# Refining a minibinder against the nucleoside triphosphatase YtkD

The binder covers a helix and its neighboring loops on YtkD, a nucleoside triphosphatase from Bacillaceae. This surface combines a hydrophobic patch with many charged side chains, most of them acidic.

Target sequence: MEQFIDENGKQVEMSFDKGRFQQESYHLLVICRHEGKWLLTRHKKRGLEFPGGKREPGETLEEAAIRETFEETGGVIMDPVFIGEYKVHDHTPFVKTIFFAETEELIQKEDYLETDGSVLWSGDFSEVHDDPSFSFIMKDLVVELAMNRLTHLGLMT

Starting binder sequence: RRRRRRRYLSRDERRALARALARRRGSEEIREKYERLEASDDDDEAFLEFLRAVVADARRRRRRREQ

Predicted starting complex, target first:
Amino acid sequence: MEQFIDENGKQVEMSFDKGRFQQESYHLLVICRHEGKWLLTRHKKRGLEFPGGKREPGETLEEAAIRETFEETGGVIMDPVFIGEYKVHDHTPFVKTIFFAETEELIQKEDYLETDGSVLWSGDFSEVHDDPSFSFIMKDLVVELAMNRLTHLGLMT
Amino acid sequence: RRRRRRRYLSRDERRALARALARRRGSEEIREKYERLEASDDDDEAFLEFLRAVVADARRRRRRREQ
Repeated sequence: MEQFIDENGKQVEMSFDKGRFQQESYHLLVICRHEGKWLLTRHKKRGLEFPGGKREPGETLEEAAIRETFEETGGVIMDPVFIGEYKVHDHTPFVKTIFFAETEELIQKEDYLETDGSVLWSGDFSEVHDDPSFSFIMKDLVVELAMNRLTHLGLMT
Repeated sequence: RRRRRRRYLSRDERRALARALARRRGSEEIREKYERLEASDDDDEAFLEFLRAVVADARRRRRRREQ
């Protein structure tokens, strides 16, 4: 269990075990990789970030991960792997799930709705905090902790 | 009668995603659900059933590798 204050001043609790928070997760983030590079989306308002979003009625989190990744990037994933959950103690507390996934394919789309399409990034995460092109989501300690977890699990290579 | 407002993917985009997923795996369940999805002409429930089959197959494959 990790505890910290996020970029917005909210208390965050992070766990690498499912179901720790006894609150159902309806939000997800997919740390997505395509052919050795990180697959990001360019959100029209927030900037560069990993794909993610909310479950639609009737979806599991894994199904939402597949849909949101394709919707925002054109990336096709089949096996989103659970990395962790975190709870944000905002005005209305919420739980968000982090997946890791490799793409099977990257398909060019005509419309990405809330984003301007995919970006393949091989950059150094230490550069993210000071780069205004990245969303605040990418600057959160949550992503750093998730990357450390991926290394521990042997998934960074 | 289907509800389209809650989806962000167009009919063609859902077909492209489903086709890409189906060609990557050949399990009987995935093929059955894909055929049902194609026959249903963009049915929301069939699409979710197809995605569910994809995830289930991926989990089974990962479990076999761990054994």

The 67-residue minibinder meets the target mainly through its first and third helices. Each step mutates the parent sequence, meaning the best design so far, and is compared with it. All structures here are computed, so read every effect on binding as a prediction rather than a measurement.

## Step 1: L17A and L51H

Binder L17, in helix 1, rests against target I66, F70 and V76, while binder L51, in helix 3, meets target E63. If L17A and L51H go ahead, the parent sequence is predicted to remain by far the better binder. The variant cannot be placed reliably on the target. Losing hydrophobic bulk is a likely cause, though either mutation could be responsible.

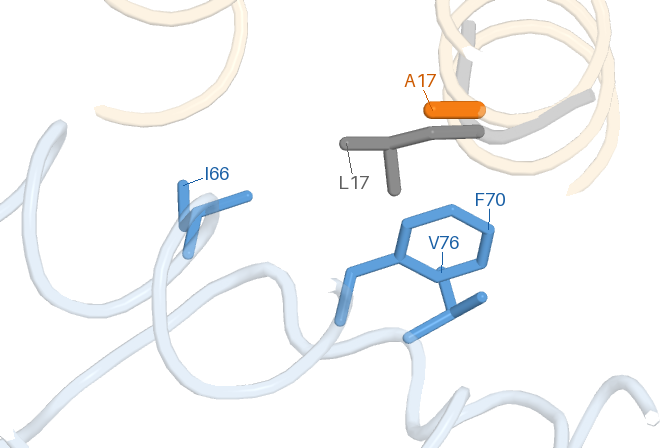
L17A, with the variant laid onto the parent's pose, showing the old side chain in gray, the new one in orange and target I66, F70 and V76 in blue. These views use one predicted model apiece and draw its polar contacts as dashes; the text counts only contacts that most of the models share.

## Step 2: L48A and A58I

In binder helix 3, L48 grazes target P57, G58, E59 and E63, and binder A58 sits against target M78 and D79. The modeled interface after L48A and A58I is plausibly as stable as before, and the parent stays. Binder A48 has no lasting contact, and I58 keeps only target M78. Gains and losses elsewhere may cancel out.

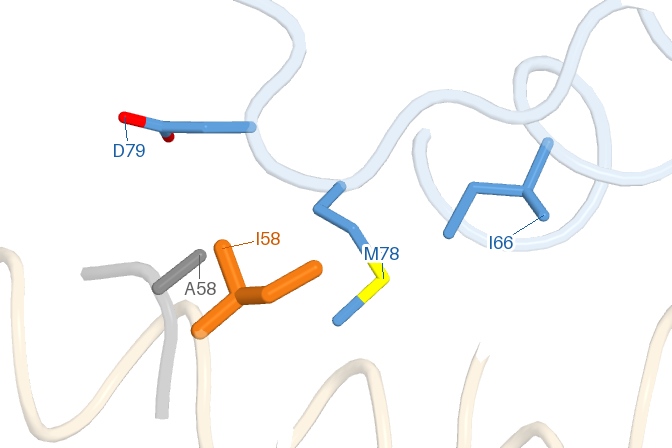
A58I beside target I66, M78 and D79.

## Step 3: L21F and V54Y

Binder L21 and V54 converge on target M78 from helices 1 and 3, with the leucine also touching target V76. For the L21F and V54Y variant, predicted binding deteriorates sharply, so both are dropped. No dependable binding arrangement emerges. Two aromatic rings may be too bulky for this shared space.

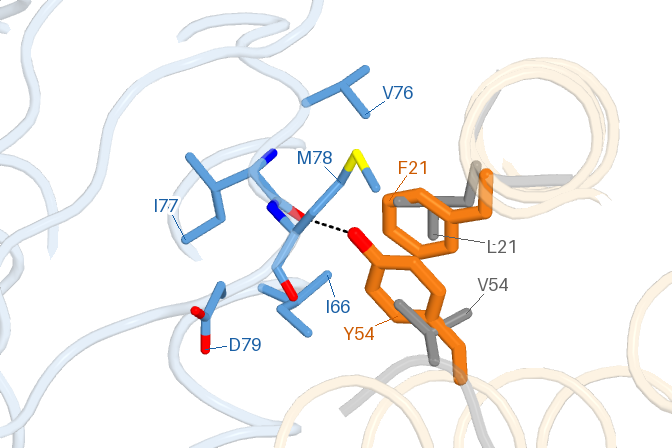
L21F and V54Y with target I66, V76, I77, M78 and D79.

## Step 4: E13I and A58P

Binder E13, in helix 1, forms a salt bridge with target K109, and binder A58 touches target M78 and D79. If E13I and A58P go ahead, the parent is expected to bind much better than the variant. The model settles on no clear placement. Isoleucine cannot form the salt bridge and proline tends to disrupt helices, so either could do the damage.

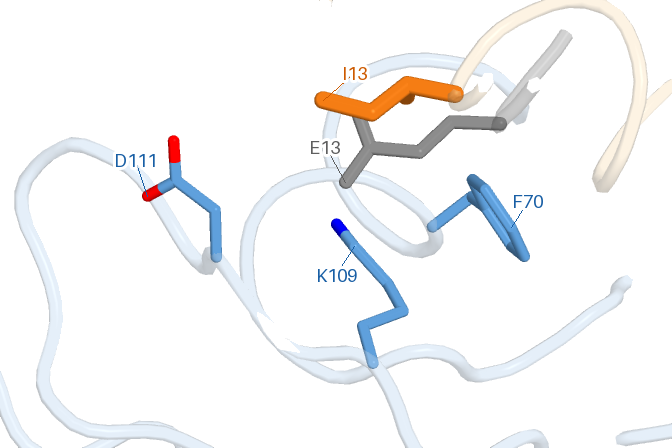
E13I near target F70, K109 and D111.

## Step 5: L21F and L48F

Binder L21 lies against target V76 and M78, while binder L48 only skims the surface. The modeled interface after L21F and L48F is plausibly far less stable, and the parent stands. Binder F21 reaches target I66, V76, I77 and M78, while binder F48 just brushes target E63. However, binder L17 loses target I66, and binder R52 loses its hydrogen bond to the backbone of target G58. The added bulk may win contacts by displacing others.

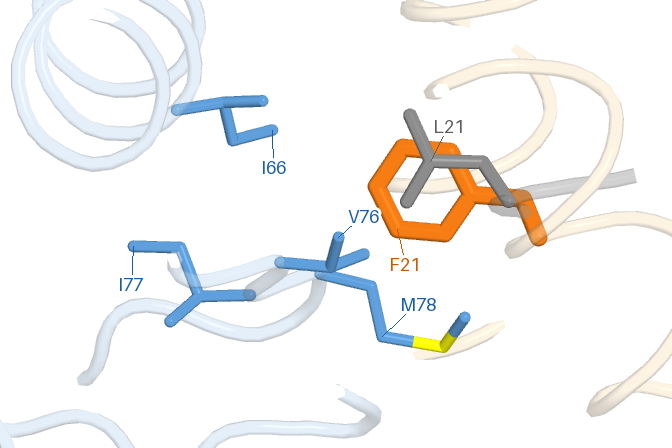
L21F among target I66, V76, I77 and M78.

## Step 6: L17Y and L48R

L17Y puts a polar aromatic group where binder leucine meets target I66, F70 and V76, and L48R adds a charge at a lightly engaged position. For this variant, computed binding deteriorates greatly, and neither mutation is kept. There is no trustworthy pose to inspect, but tyrosine may fit the hydrophobic patch poorly.

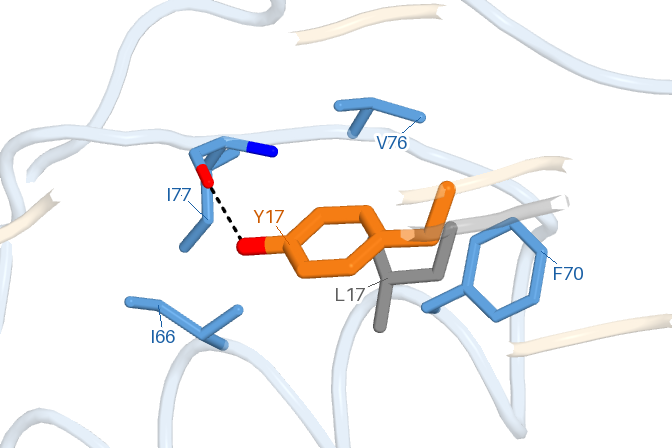
L17Y with target I66, F70, V76 and I77.

## Step 7: E13D and S40A

E13D shortens the binder side chain paired with target K109, and S40A alters a loop residue with no regular target contact. If both go ahead, the parent is predicted to be roughly matched, so it stays. Binder D13 keeps the salt bridge and touches target F70, while binder Y8 gains contacts with target E56 and P57. Charge may matter more than length at position 13.

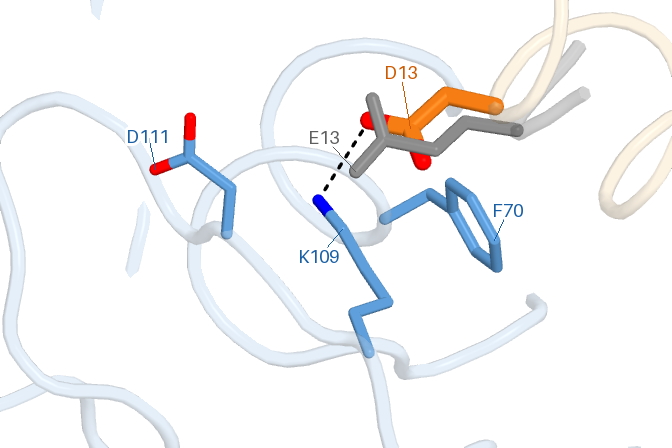
E13D beside target F70, K109 and D111.

## Step 8: A22M and E29Q

Neither binder A22, in helix 1, nor E29, in helix 2, consistently touches the target. The modeled interface after A22M and E29Q is plausibly as stable as before, and the parent is retained. The new side chains also stay clear of the target, which probably explains why so little changes.

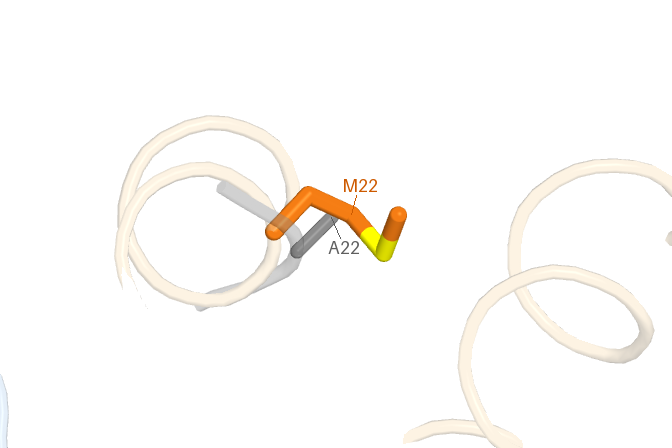
A22M, with no target residue close enough to draw.

## Step 9: R6F and Y8K

In the binder's N-terminal loop, R6 has no steady partner and Y8 brushes target E71 and L113. For the R6F and Y8K variant, predicted binding improves, and it becomes the parent sequence. Both new residues touch target L113 only lightly, as binder K8 does target E71. Elsewhere, binder L48 and V55 settle against target E59 and E63, respectively, and binder R59 no longer lies near the like-charged target K18. The local contacts do not explain the gain, which may reflect a subtle repositioning.

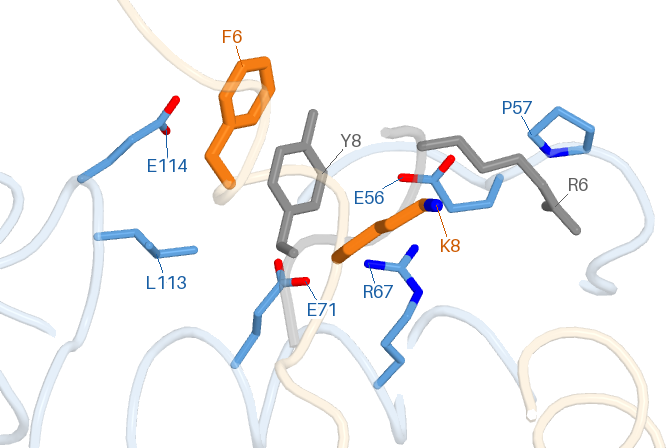
R6F and Y8K with target E56, P57, R67, E71, L113 and E114.

## Step 10: F6E and R62K

Binder F6 grazes target L113, and binder R62, in helix 3, forms a salt bridge with target D79. If F6E and R62K go ahead, the parent is expected to remain the better binder. Binder E6 still makes only glancing contact, and K62 loses the salt bridge. That loss could be the cause, as could adding negative charge near an acidic surface.

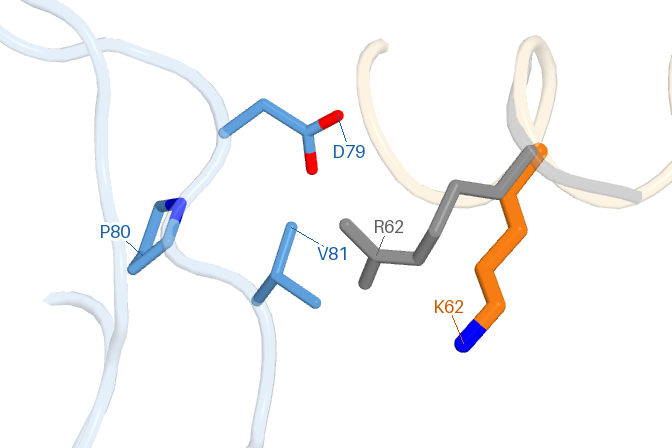
R62K near target D79, P80 and V81.

## Step 11: E13D and L21Y

Binder E13 pairs with target K109, and binder L21 covers target V76 and M78. The modeled interface after E13D and L21Y is plausibly less stable, so neither is adopted. Binder D13 preserves the salt bridge. Binder Y21 touches target I66 and V76 and hydrogen-bonds to the backbone of target I77, but both it and binder R25 lose target M78. Since E13D is tolerated in step 7, suspicion falls on the tyrosine.

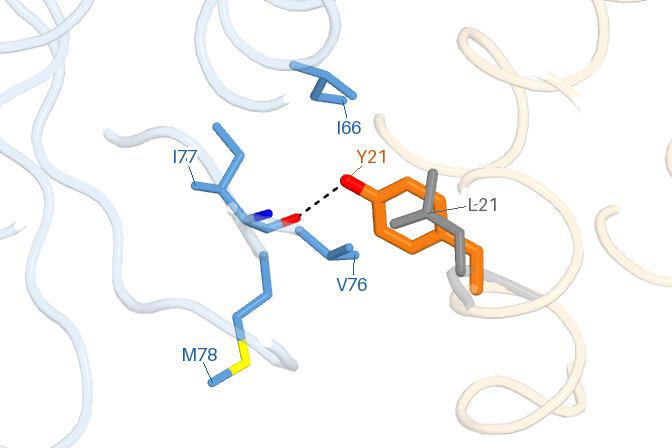
L21Y among target I66, V76, I77 and M78.

## Step 12: L17H and A20V

In this parent, binder L17 contacts target F70 and V76, and binder A20, a helical turn away, also meets V76. For the L17H and A20V variant, predicted binding deteriorates steeply, and the parent stays. Binder H17 adds target I66 and binder V20 adds target E105, yet the salt bridge from binder E13 to target K109 disappears. The new shapes may shift helix 1, and histidine is rather polar for this patch.

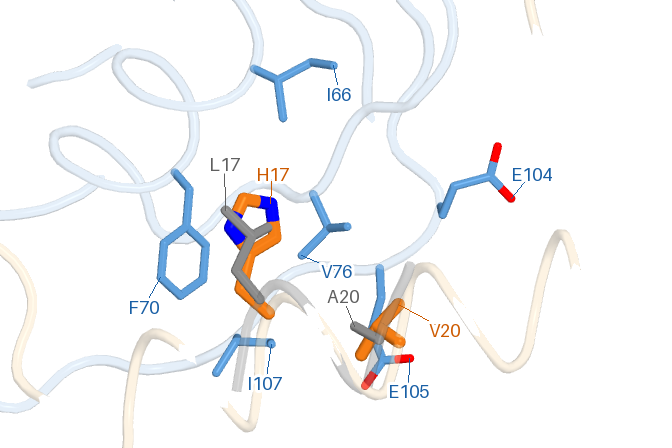
L17H and A20V with target I66, F70, V76, E104, E105 and I107.

## Step 13: L17F and R65L

Binder L17 sits on target F70 and V76, while binder R65, late in helix 3, forms a salt bridge with target D79. If L17F and R65L go ahead, the parent is predicted to remain much the better binder. Binder F17 adds target I66, but binder E13 again loses its salt bridge to target K109, and binder L65 has no stable contact. Crowding by the ring and the lost charge pairs may both contribute.

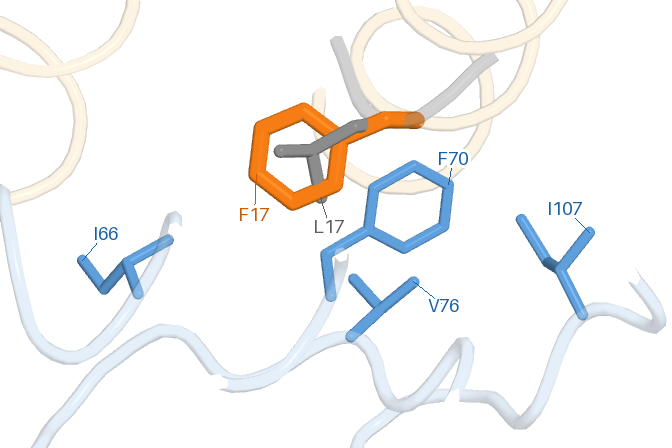
L17F beside target I66, F70, V76 and I107.

## Step 14: R5L and R25L

Binder R5, in the N-terminal loop, has no lasting target contact, and R25, in the loop after helix 1, leans on target M78. The modeled interface after R5L and R25L is plausibly more stable, making this the new parent sequence. Binder L5 now meets target P57, binder L25 keeps target M78, and binder L9 regains target R67. Leucine probably suits nonpolar proline and methionine better than arginine does, though the two mutations' effects cannot be separated.

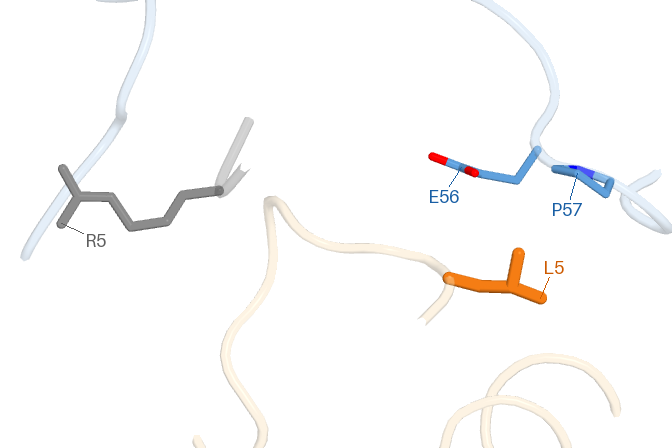
R5L near target E56 and P57, with the old binder laid onto the new pose.

## Step 15: S40A and R59K

Binder S40 has no regular target partner, while R59, in helix 3, forms a salt bridge with target E62. For the S40A and R59K variant, predicted binding persists about unchanged, and the parent is kept. Binder A40 remains unengaged and K59 only just reaches target E62, suggesting that this salt bridge contributes little.

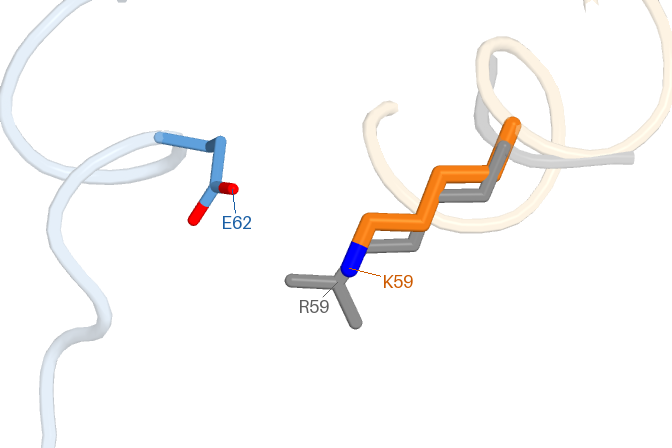
R59K beside target E62.

## Step 16: L21M and R59K

Binder L21 rests on target V76 and M78, and binder R59 pairs with target E62. If L21M and R59K go ahead, the parent is expected to remain the better binder. Binder M21 adds target I66, and binder K59 holds the salt bridge this time, but binder L5, F6 and K8 lose their packing against target P57, R67 and E71, respectively. Given step 15, methionine is the likelier cause, perhaps by changing how the binder sits.

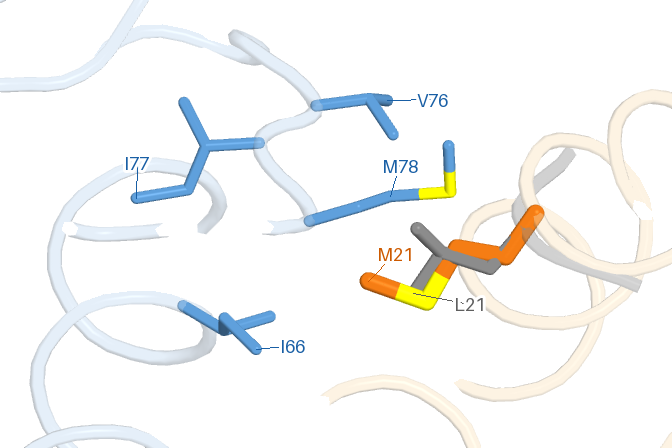
L21M among target I66, V76, I77 and M78.

## What the target wants from a binder

The best design comes from step 14 and carries R5L, R6F, Y8K and R25L. It is predicted to bind far better than the starting sequence, and its interface is modeled with confidence.

Final binder sequence: RRRRLFRKLSRDERRALARALARRLGSEEIREKYERLEASDDDDEAFLEFLRAVVADARRRRRRREQ

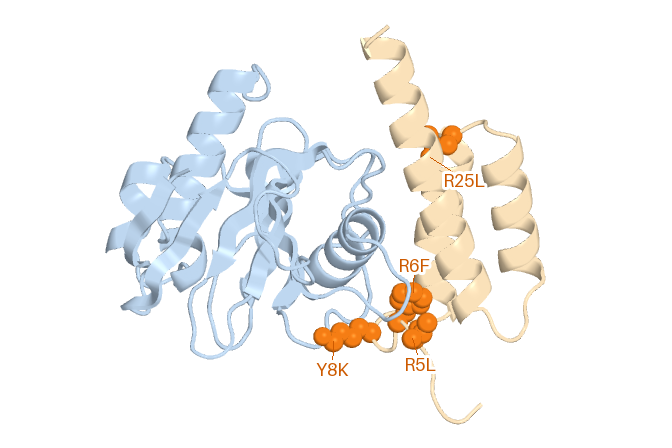
The final complex, with the target in pale blue, the binder in pale orange and the side chains that differ from the start as orange spheres.

The predictions favor a compact aliphatic center, with binder L17, A20, L21, L25, L51 and V54 covering target I66, F70, V76 and M78. Leucine appears best at positions 17 and 21: every variant replacing either fares worse, although each also carries a second mutation.

In the binder's N-terminal loop, they favor hydrophobic side chains beside a positive charge. In the final model, binder L5 meets target P57, binder F6 lies against target E56 and R67, and binder L9 covers target R67, F70 and E71. Binder K8 forms a salt bridge with target E114.

Around the center, they favor complementary charges: an acid at binder position 13 for target K109, binder R23 and R24 for target E105, binder R52 for target E63, and binder R62 and R65 for target D79. Binder position 59 appears to accept arginine or lysine.

The predictions argue against rings at binder positions 17 and 21 and, less certainly, against proline in helix 3 or giving up the salt bridges to target K109 and D79. A side chain that touches more of the target is no gain in itself, because contacts elsewhere may be lost in exchange.